The target was an HTH marR-type domain-containing protein.

Target sequence: MNRFRAHSDPDDALDVLTEVVERIEVMWERSRGASPAPLSASQLRAMFVLERFPQMNLRALTEQLDSTPPSVSRLCDRLEAVGFLDRSLSPNSRREVELRLSERGRTYLSDLRSRRREHVRGLIEAMPASARTALVEGLLALRDTAVVPDAPRQEPGTQSA

Starting binder sequence: DDEDLSFFAEILFALMQLLASIAEKTDSEKTKKRAAKLMKRLRFQLYQFDDDDDNEEFNELIQLAQSFVKKYS

This is the structural model for those sequences.
């Protein structure tokens, strides 16, 4: 029996990884729907970006979300209406509105993260210990075989002490 | 406990690195775009683990994902 199966082809590997990513997304969707005040996936993405990047304007948020300005503007309107987003005029630009996550928005994300961490812990605890070990060993073996990009080393030989 | 969350984060980390490796090795622009699209989707899952960890590994992984999405999408 040939040991070279579908995973040696890049497109076949991506097919498998697509399925894995989809199953992770379904898992998160189910946990989101159980929240007392559920937000859409797009609303959550915007909130996570605003939490991570404190000086955000509409253009930058649109780029981070890979979306369009009208769609992101409406998304921000809805988040502001529920009290999760604050807008203010930038002191450095007459035409720019600064977007920030409100305190209520930060609390919402903190609570969501806590629930999702408990969910993940439950799933991992339900796995047989041998399955967890085999998964870790498989991922480490794959990592050691694959070429891992070195983000700071794309220009080797330019480093000096 | 924190060990279970670290295990899941390592799986996500390894998946992201694997996608980056596929995107770098292939000559197919279609395959690069497929990989970048998956990296974009997976990147948002990683944001959920950022708030409690003083962990530069997550920041570097997020920056790597953003870099690949920008370069290949």
């Amino acid at each position: 029996m040939n040991r070279f199966r579908a995973h040696s082809d890049p497109d076949d590997a991506l097919d498998v990884l697509t399925e894995v990513v989809e199953r992770i997304e379904v898992m998160w969707e189910r946990s989101r729907g159980a929240s007392p005040a559920p937000l859409s996936a797009s609303q959550l993405r915007a909130m996570f970006v605003l939490e991570r990047f404190p000086q955000m304007n509409l253009r930058a948020l649109t780029e981070q979300l890979d979306s369009t300005p009208p769609s992101v503007s409406r998304l921000c309107d809805r988040l502001e209406a529920v009290g999760f987003l604050d807008r203010s005029l930038s002191p450095n630009s007459r035409r720019e509105v600064e977007l920030r996550l409100s305190e209520r928005g930060r609390t919402y994300l903190s609570d969501l993260r806590s629930r999702r961490r408990e969910h993940v812990r439950g799933l991992i605890e339900a796995m047989p210990a041998s399955a967890r070990t085999a998964l870790v060993e498989g991922l480490l073996a794959l990592r050691d075989t694959a070429v891992v990009p070195d983000a700071p080393r794309q220009e080797p030989g330019t480093q000096s002490a | 406990d924190d060990e279970d969350l670290s295990f899941f984060a390592e799986i996500l980390f390894a998946l992201m690195q694997l996608l980056a490796s596929i995107a770098e090795k292939t000559d197919s622009e279609k395959t690069k775009k497929r990989a970048a699209k998956l990296m974009k989707r997976l990147r948002f899952q990683l944001y959920q683990f950022d708030d409690d960890d003083d962990n530069e590994e997550f920041n570097e992984l997020i920056q790597l994902a953003q870099s690949f999405v920008k370069k290949y999408s």

Every structure and binding outcome described here was predicted by computation, and none was measured.

## Round 1: S21W+F68D

In the starting binder, S21 in helix 1 only grazed the target's V147, while F68 in helix 3 rested against the target's P149. Predicted binding under S21W+F68D was impaired, and the starting design remained the running best. The variant could not be placed reliably on the target, so neither the added bulk nor the exchange of a ring for a charge could be singled out as the cause.

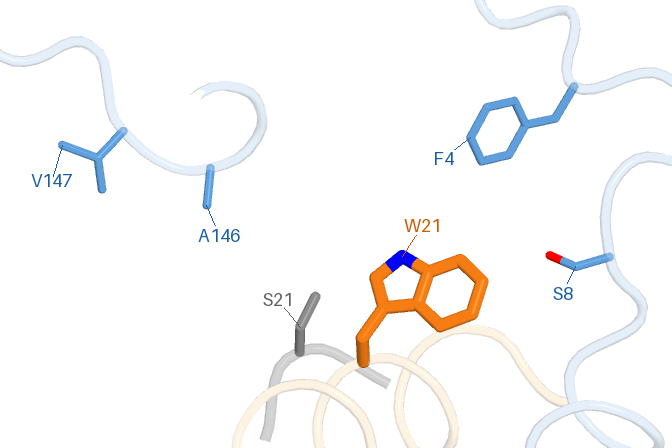
S21W near target residues A146 and V147, with the old side chain gray, the new one orange and the target's residues blue, as in all the close-ups. The close-ups each come from a single predicted structure, whose polar contacts are dashed; a bond that most other predictions lack is treated as absent in the text.

## Round 2: Q45I

The binder's Q45, in helix 2, lay against the target's I24 and W28 and hydrogen-bonded to the latter. The predicted effect of Q45I on binding was favorable, and the replacement was carried forward. Isoleucine contacted the target's E25 and W28, and the binder's Q48 took up a hydrogen bond to W28. The binder's L15 and L42 also met the target's V20 and V21, respectively. A branched hydrocarbon probably suited this largely nonpolar patch better than an amide did.

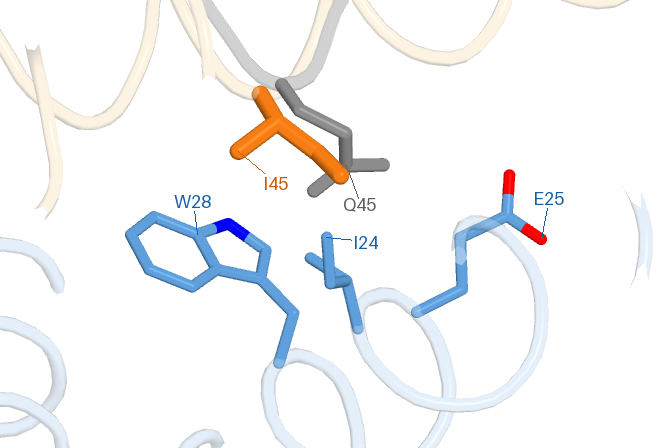
Q45I with target residues I24, E25 and W28.

## Round 3: F13W+Q48E

The binder's F13, in helix 1, had no stable contact with the target. Its Q48, in helix 2, lay against the target's W28 and F48 and hydrogen-bonded to W28, R116 and, through its own backbone, R113. The F13W+Q48E variant gained predicted affinity and became the running best. W13 likewise found no stable partner, whereas E48 retained the glutamine's partners and now formed a salt bridge with R116. Charge pairing was a plausible explanation, although this round did not separate the two replacements.

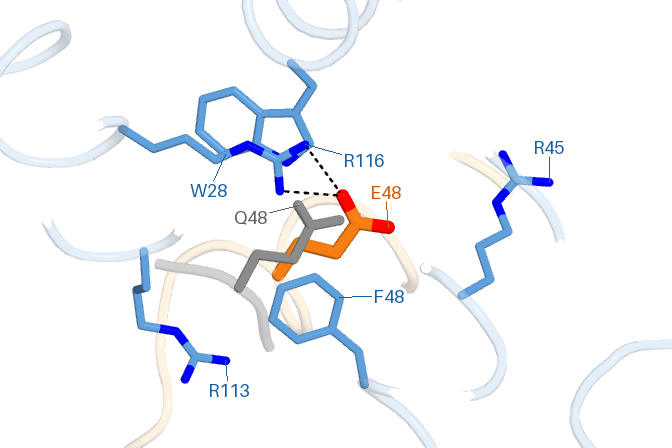
Q48E with target residues W28, F48, R113 and R116.

## Round 4: F7L+F49V

The binder's F7, in helix 1, sat among the target's I124, R132, L135, V136 and L139. Its F49, in helix 2, touched the target's W28, R117 and V120, with backbone hydrogen bonds to R113 and R117. Under F7L+F49V, binding was predicted to be worse, and the pair was discarded. L7 no longer reached L135 or L139, V49 retained only W28, and the binder's L5 lost the target's V120 and R121. Shrinking both side chains together may have left this surface poorly filled.

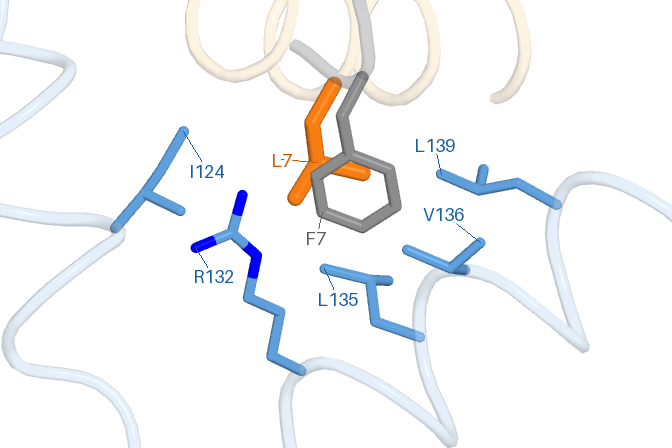
F7L with target residues I124, R132, L135, V136 and L139.

## Round 5: E57Y

The binder's E57, in helix 3, made no persistent contact with the target. Set against the running best, the E57Y variant was inferior in predicted binding and was not kept. Tyrosine made no persistent contact either, and the binder's I45 lost touch with the target's E25. The contacts offered no clear explanation.

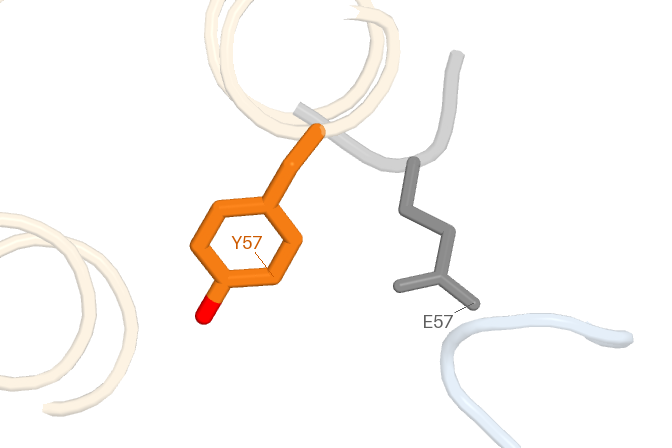
E57Y, with the old binder laid onto the new pose and no target residue close enough to be drawn.

## Round 6: E24A+K25Y

Neither E24 nor K25, in the binder's helix 1, consistently engaged the target. Modelled binding was impaired under E24A+K25Y, and both replacements were dropped. The new residues met the target's P149, and the binder's helix 3 picked up the target's A151 and P152, while the binder's L5 lost the target's R121. Extra contact with the target's probably flexible tail may have been worth little.

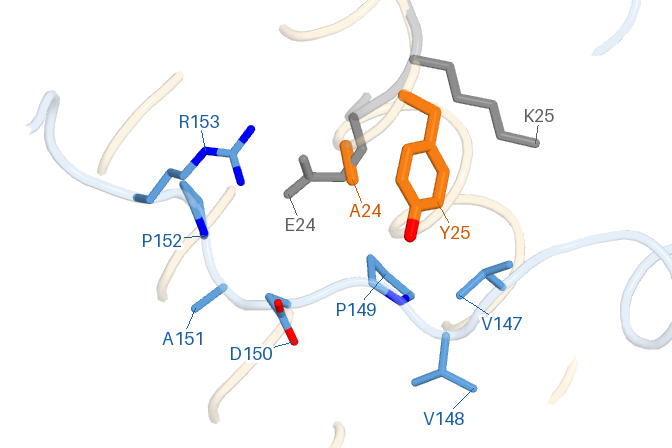
E24A+K25Y beside the target segment from V147 to R153.

## Round 7: D1G

The backbone of the binder's N-terminal D1 hydrogen-bonded to the target's R121. D1G had an unfavorable computed effect on binding, leaving the running best unchanged. The glycine backbone bonded to the target's E125 instead. Removing a negative charge near an arginine may have weakened their attraction, although the aspartate had formed no salt bridge.

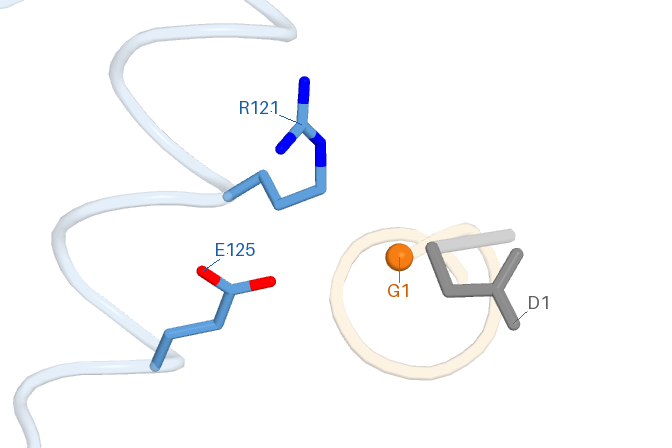
D1G with target residues R121 and E125.

## Round 8: D1Y+T31S

The binder's D1, with its backbone bond to the target's R121, was replaced together with T31 in helix 2, which touched the target's P10 and hydrogen-bonded to D11. The D1Y+T31S variant lost predicted affinity and was set aside. Y1 had no lasting contact, and S31 kept the bond to D11 but lost P10. The binder's L5 and F7 also lost the target's R121 and L139, respectively. Either the missing charge or the missing threonine methyl group could have contributed.

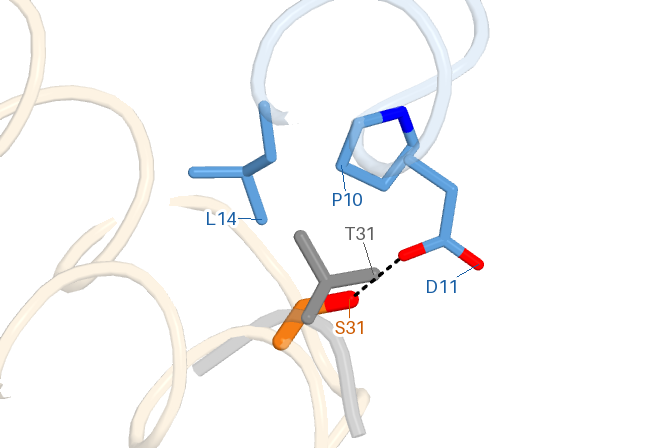
T31S with target residues P10, D11 and L14.

## Round 9: F7H+L64M

The binder's F7 occupied the patch around the target's I124, L135 and V136, and its L64, in helix 3, leaned on the target's P149. Under F7H+L64M, computed binding was worse, and neither replacement was retained. H7 merely brushed the target's V136 and L139, and M64 had no regular partner. A polar imidazole was probably a poor match for this hydrophobic patch, though the methionine may have shared responsibility.

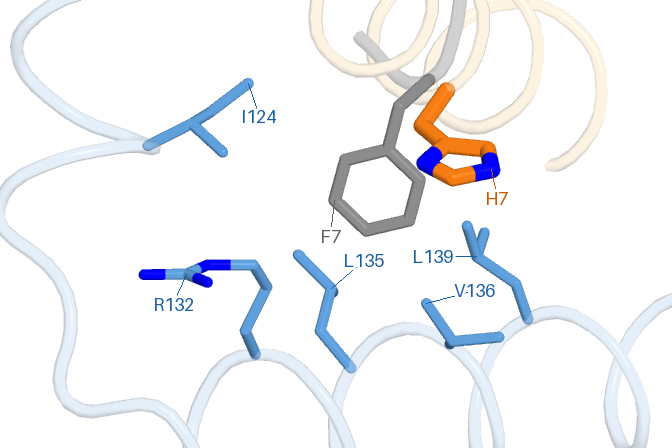
F7H with target residues I124, R132, L135, V136 and L139.

## Round 10: R41N+E48K

In the binder's helix 2, R41 formed a salt bridge with the target's E25, and E48 formed another with the target's R116. The R41N+E48K variant was predicted to bind far less well than the running best and was rejected. No dependable pose emerged. Removing both charge pairs while placing a lysine near the target's R113 and R116 was a likely cause, but the individual contributions were unknown.

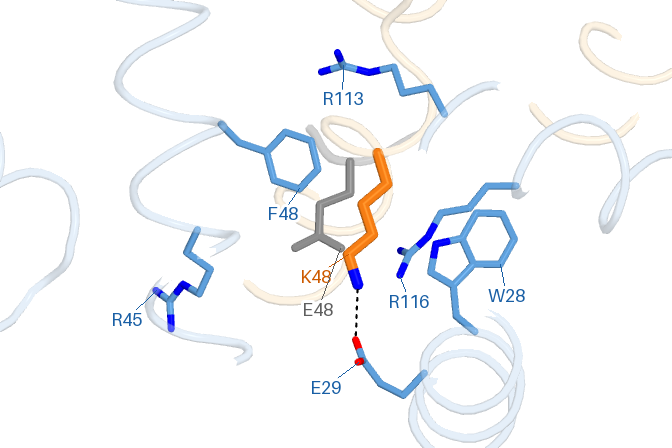
E48K with target residues W28, F48, R113 and R116.

## Round 11: E48Q

This round restored glutamine in place of the binder's E48, which engaged the target's W28, F48, R113 and R116. Predicted binding was impaired under E48Q, so glutamate stayed. Q48 still lay against W28 and F48, but the salt bridge to R116 became a hydrogen bond, and the bonds to W28 and R113 disappeared. Because the two side chains are nearly identical in size, this single replacement pointed to the value of the negative charge and supported a role for Q48E in round 3.

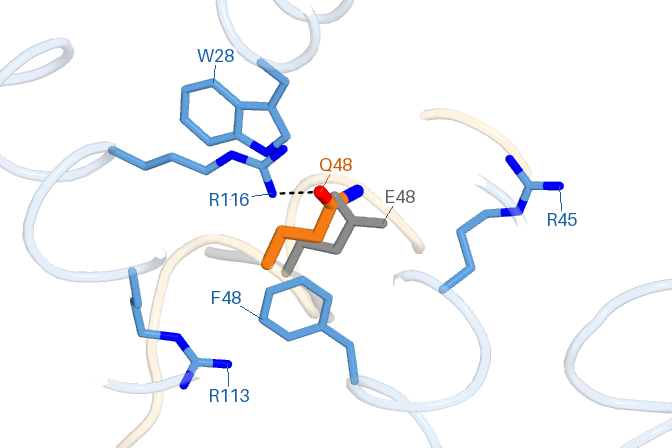
E48Q with target residues W28, F48, R113 and R116.

## Round 12: Y47R

The binder's Y47, in helix 2, lay against the target's R52 and F53, and its backbone hydrogen-bonded to R113. The predicted effect of Y47R on binding was strongly unfavorable, and tyrosine was retained. R47 held no stable contact, and the binder's R43 and F44 lost the target's Q64 and L65, respectively. The aromatic ring had probably anchored this region, whereas a positive charge may have been repelled by the target's nearby arginines.

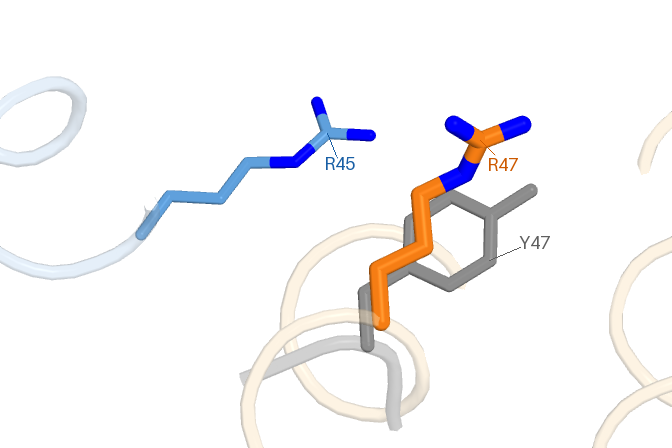
Y47R with target residue R45, the old binder laid onto the new pose.

## Round 13: K40R+D53P

The binder's K40, in helix 2, lay against the target's D66 and formed a salt bridge with it, while D53, in the following loop, scarcely touched the target's R52. The K40R+D53P variant gained predicted affinity and became the running best. R40 kept the bridge and added a hydrogen bond to the backbone of the target's L65, despite approaching the like-charged R45. The binder's R43 also paired with D66, and P53 still only skimmed R52. Arginine's greater capacity for hydrogen bonding may have helped, as may a stiffer loop, but the two were not tested apart.

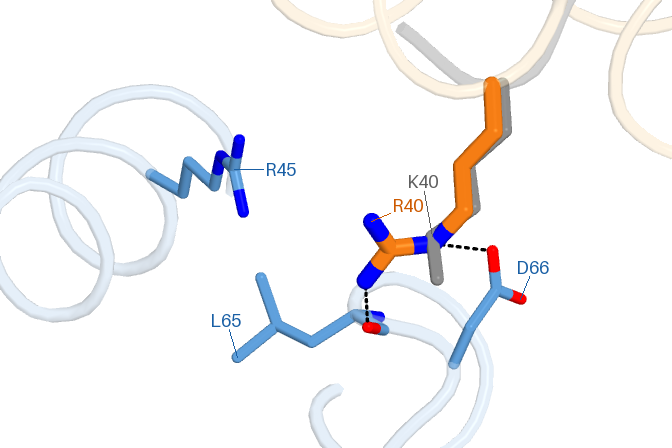
K40R with target residues R45, L65 and D66.

## Round 14: E48D+I62K

The binder's E48 engaged the target's W28, F48, R113 and R116, and its I62, in helix 3, rested on the target's R52. Under E48D+I62K, binding was predicted to be far worse, and the pair was discarded. D48 preserved the salt bridge to R116 but lost the hydrogen bonds to W28 and R113, while K62 placed a positive charge beside R52. The binder's D4 also lost its bridge to the target's R132. Shorter reach at position 48, repulsion at position 62, or both could have been responsible.

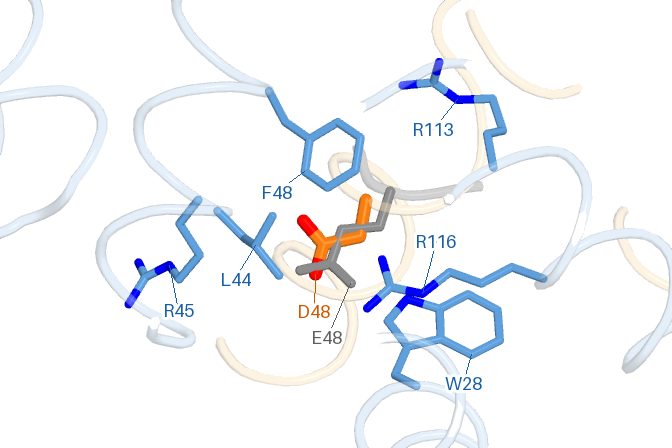
E48D with target residues W28, F48, R113 and R116.

## Round 15: F7L+R43K

The binder's F7 contacted the target's I124, R132, L135, V136 and L139. Its R43, in helix 2, hydrogen-bonded to the backbone of the target's Q64 and formed a salt bridge with D66. Compared with the running best, F7L+R43K was superior in predicted binding, and both replacements were carried forward. L7 kept every partner except L139, K43 preserved the arginine's interactions, and the binder's Y47 gained the target's F48. These small shifts did not clearly explain the gain. Leucine was nevertheless tolerated here, which cast suspicion on F49V in round 4, although the backgrounds differed.

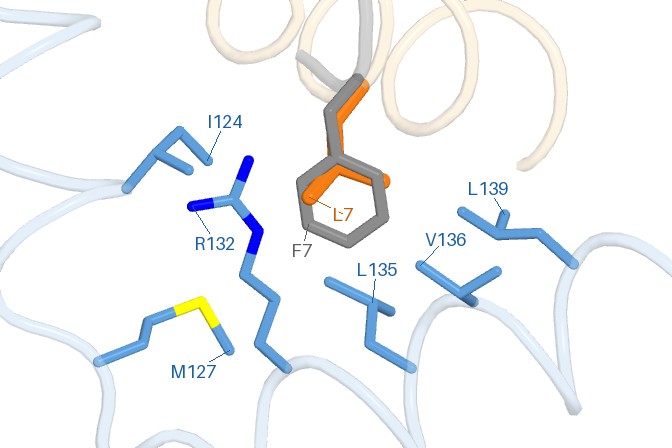
F7L with target residues I124, R132, L135, V136 and L139.

## Round 16: I22V+P53V

The binder's I22, in helix 1, sat against the target's L14, and its loop residue P53 lightly touched the target's R52. Modelled binding under I22V+P53V was impaired, and the running best stood. V22 contacted the target's P10 instead of L14, and V53 settled against R52. Despite some new contacts elsewhere, the binder's R34, A35 and L38 lost the target's D11, L14 and L17, respectively. The shorter side chain at position 22 may have unsettled this end of the interface, though the loss of proline could also have mattered.

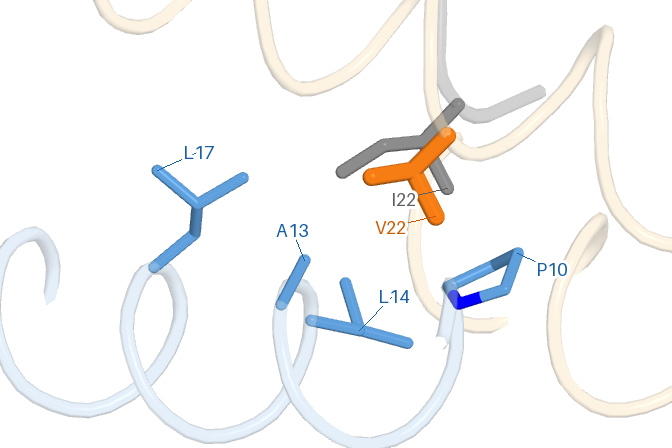
I22V with target residues P10, A13, L14 and L17.

## The resulting design

The best design overall came from round 15 and carried F7L+F13W+K40R+R43K+Q45I+Q48E+D53P. It was predicted to bind far better than the starting design, with a confidently modelled interface.

Final binder sequence: DDEDLSLFAEILWALMQLLASIAEKTDSEKTKKRAAKLMRRLKFILYEFDDDPDNEEFNELIQLAQSFVKKYS

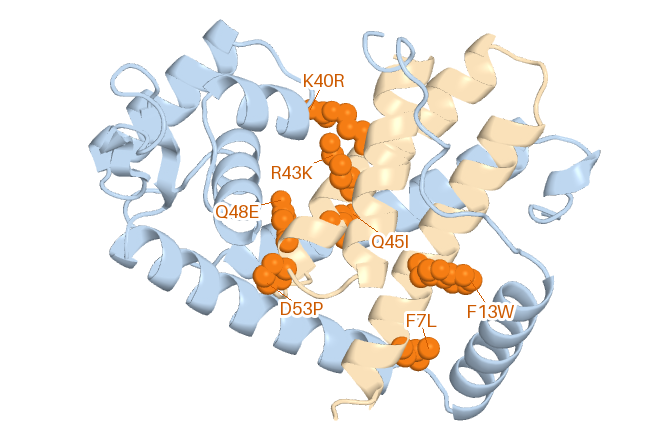
The whole final complex, with the target pale blue, the binder pale orange and side chains that differ from the start shown as orange spheres.

## What the predictions favored

The predictions favored a binder whose helix 2 combined nonpolar contact with well-placed charges. The clearest evidence came from single replacements: isoleucine at binder position 45 beside the target's W28, glutamate at 48 facing the target's R116, and tyrosine at 47 against the target's R52 and F53. Aspartate was also preferred to glycine at binder position 1.

Paired replacements gave more tentative support to a hydrophobic leucine or phenylalanine at binder position 7, phenylalanine at 49, and isoleucine at 22 against the target's L14. They likewise favored positive side chains at binder positions 40 and 43 near the target's D66, and at 41 near the target's E25.

The changes to avoid, by these predictions, were above all new positive charges at binder positions 47, 48 or 62, near the target's arginines. Neutralizing position 48 was also disfavored, as were variants that shortened it or made position 7 polar, and added contact with the target's tail did not by itself secure a predicted gain.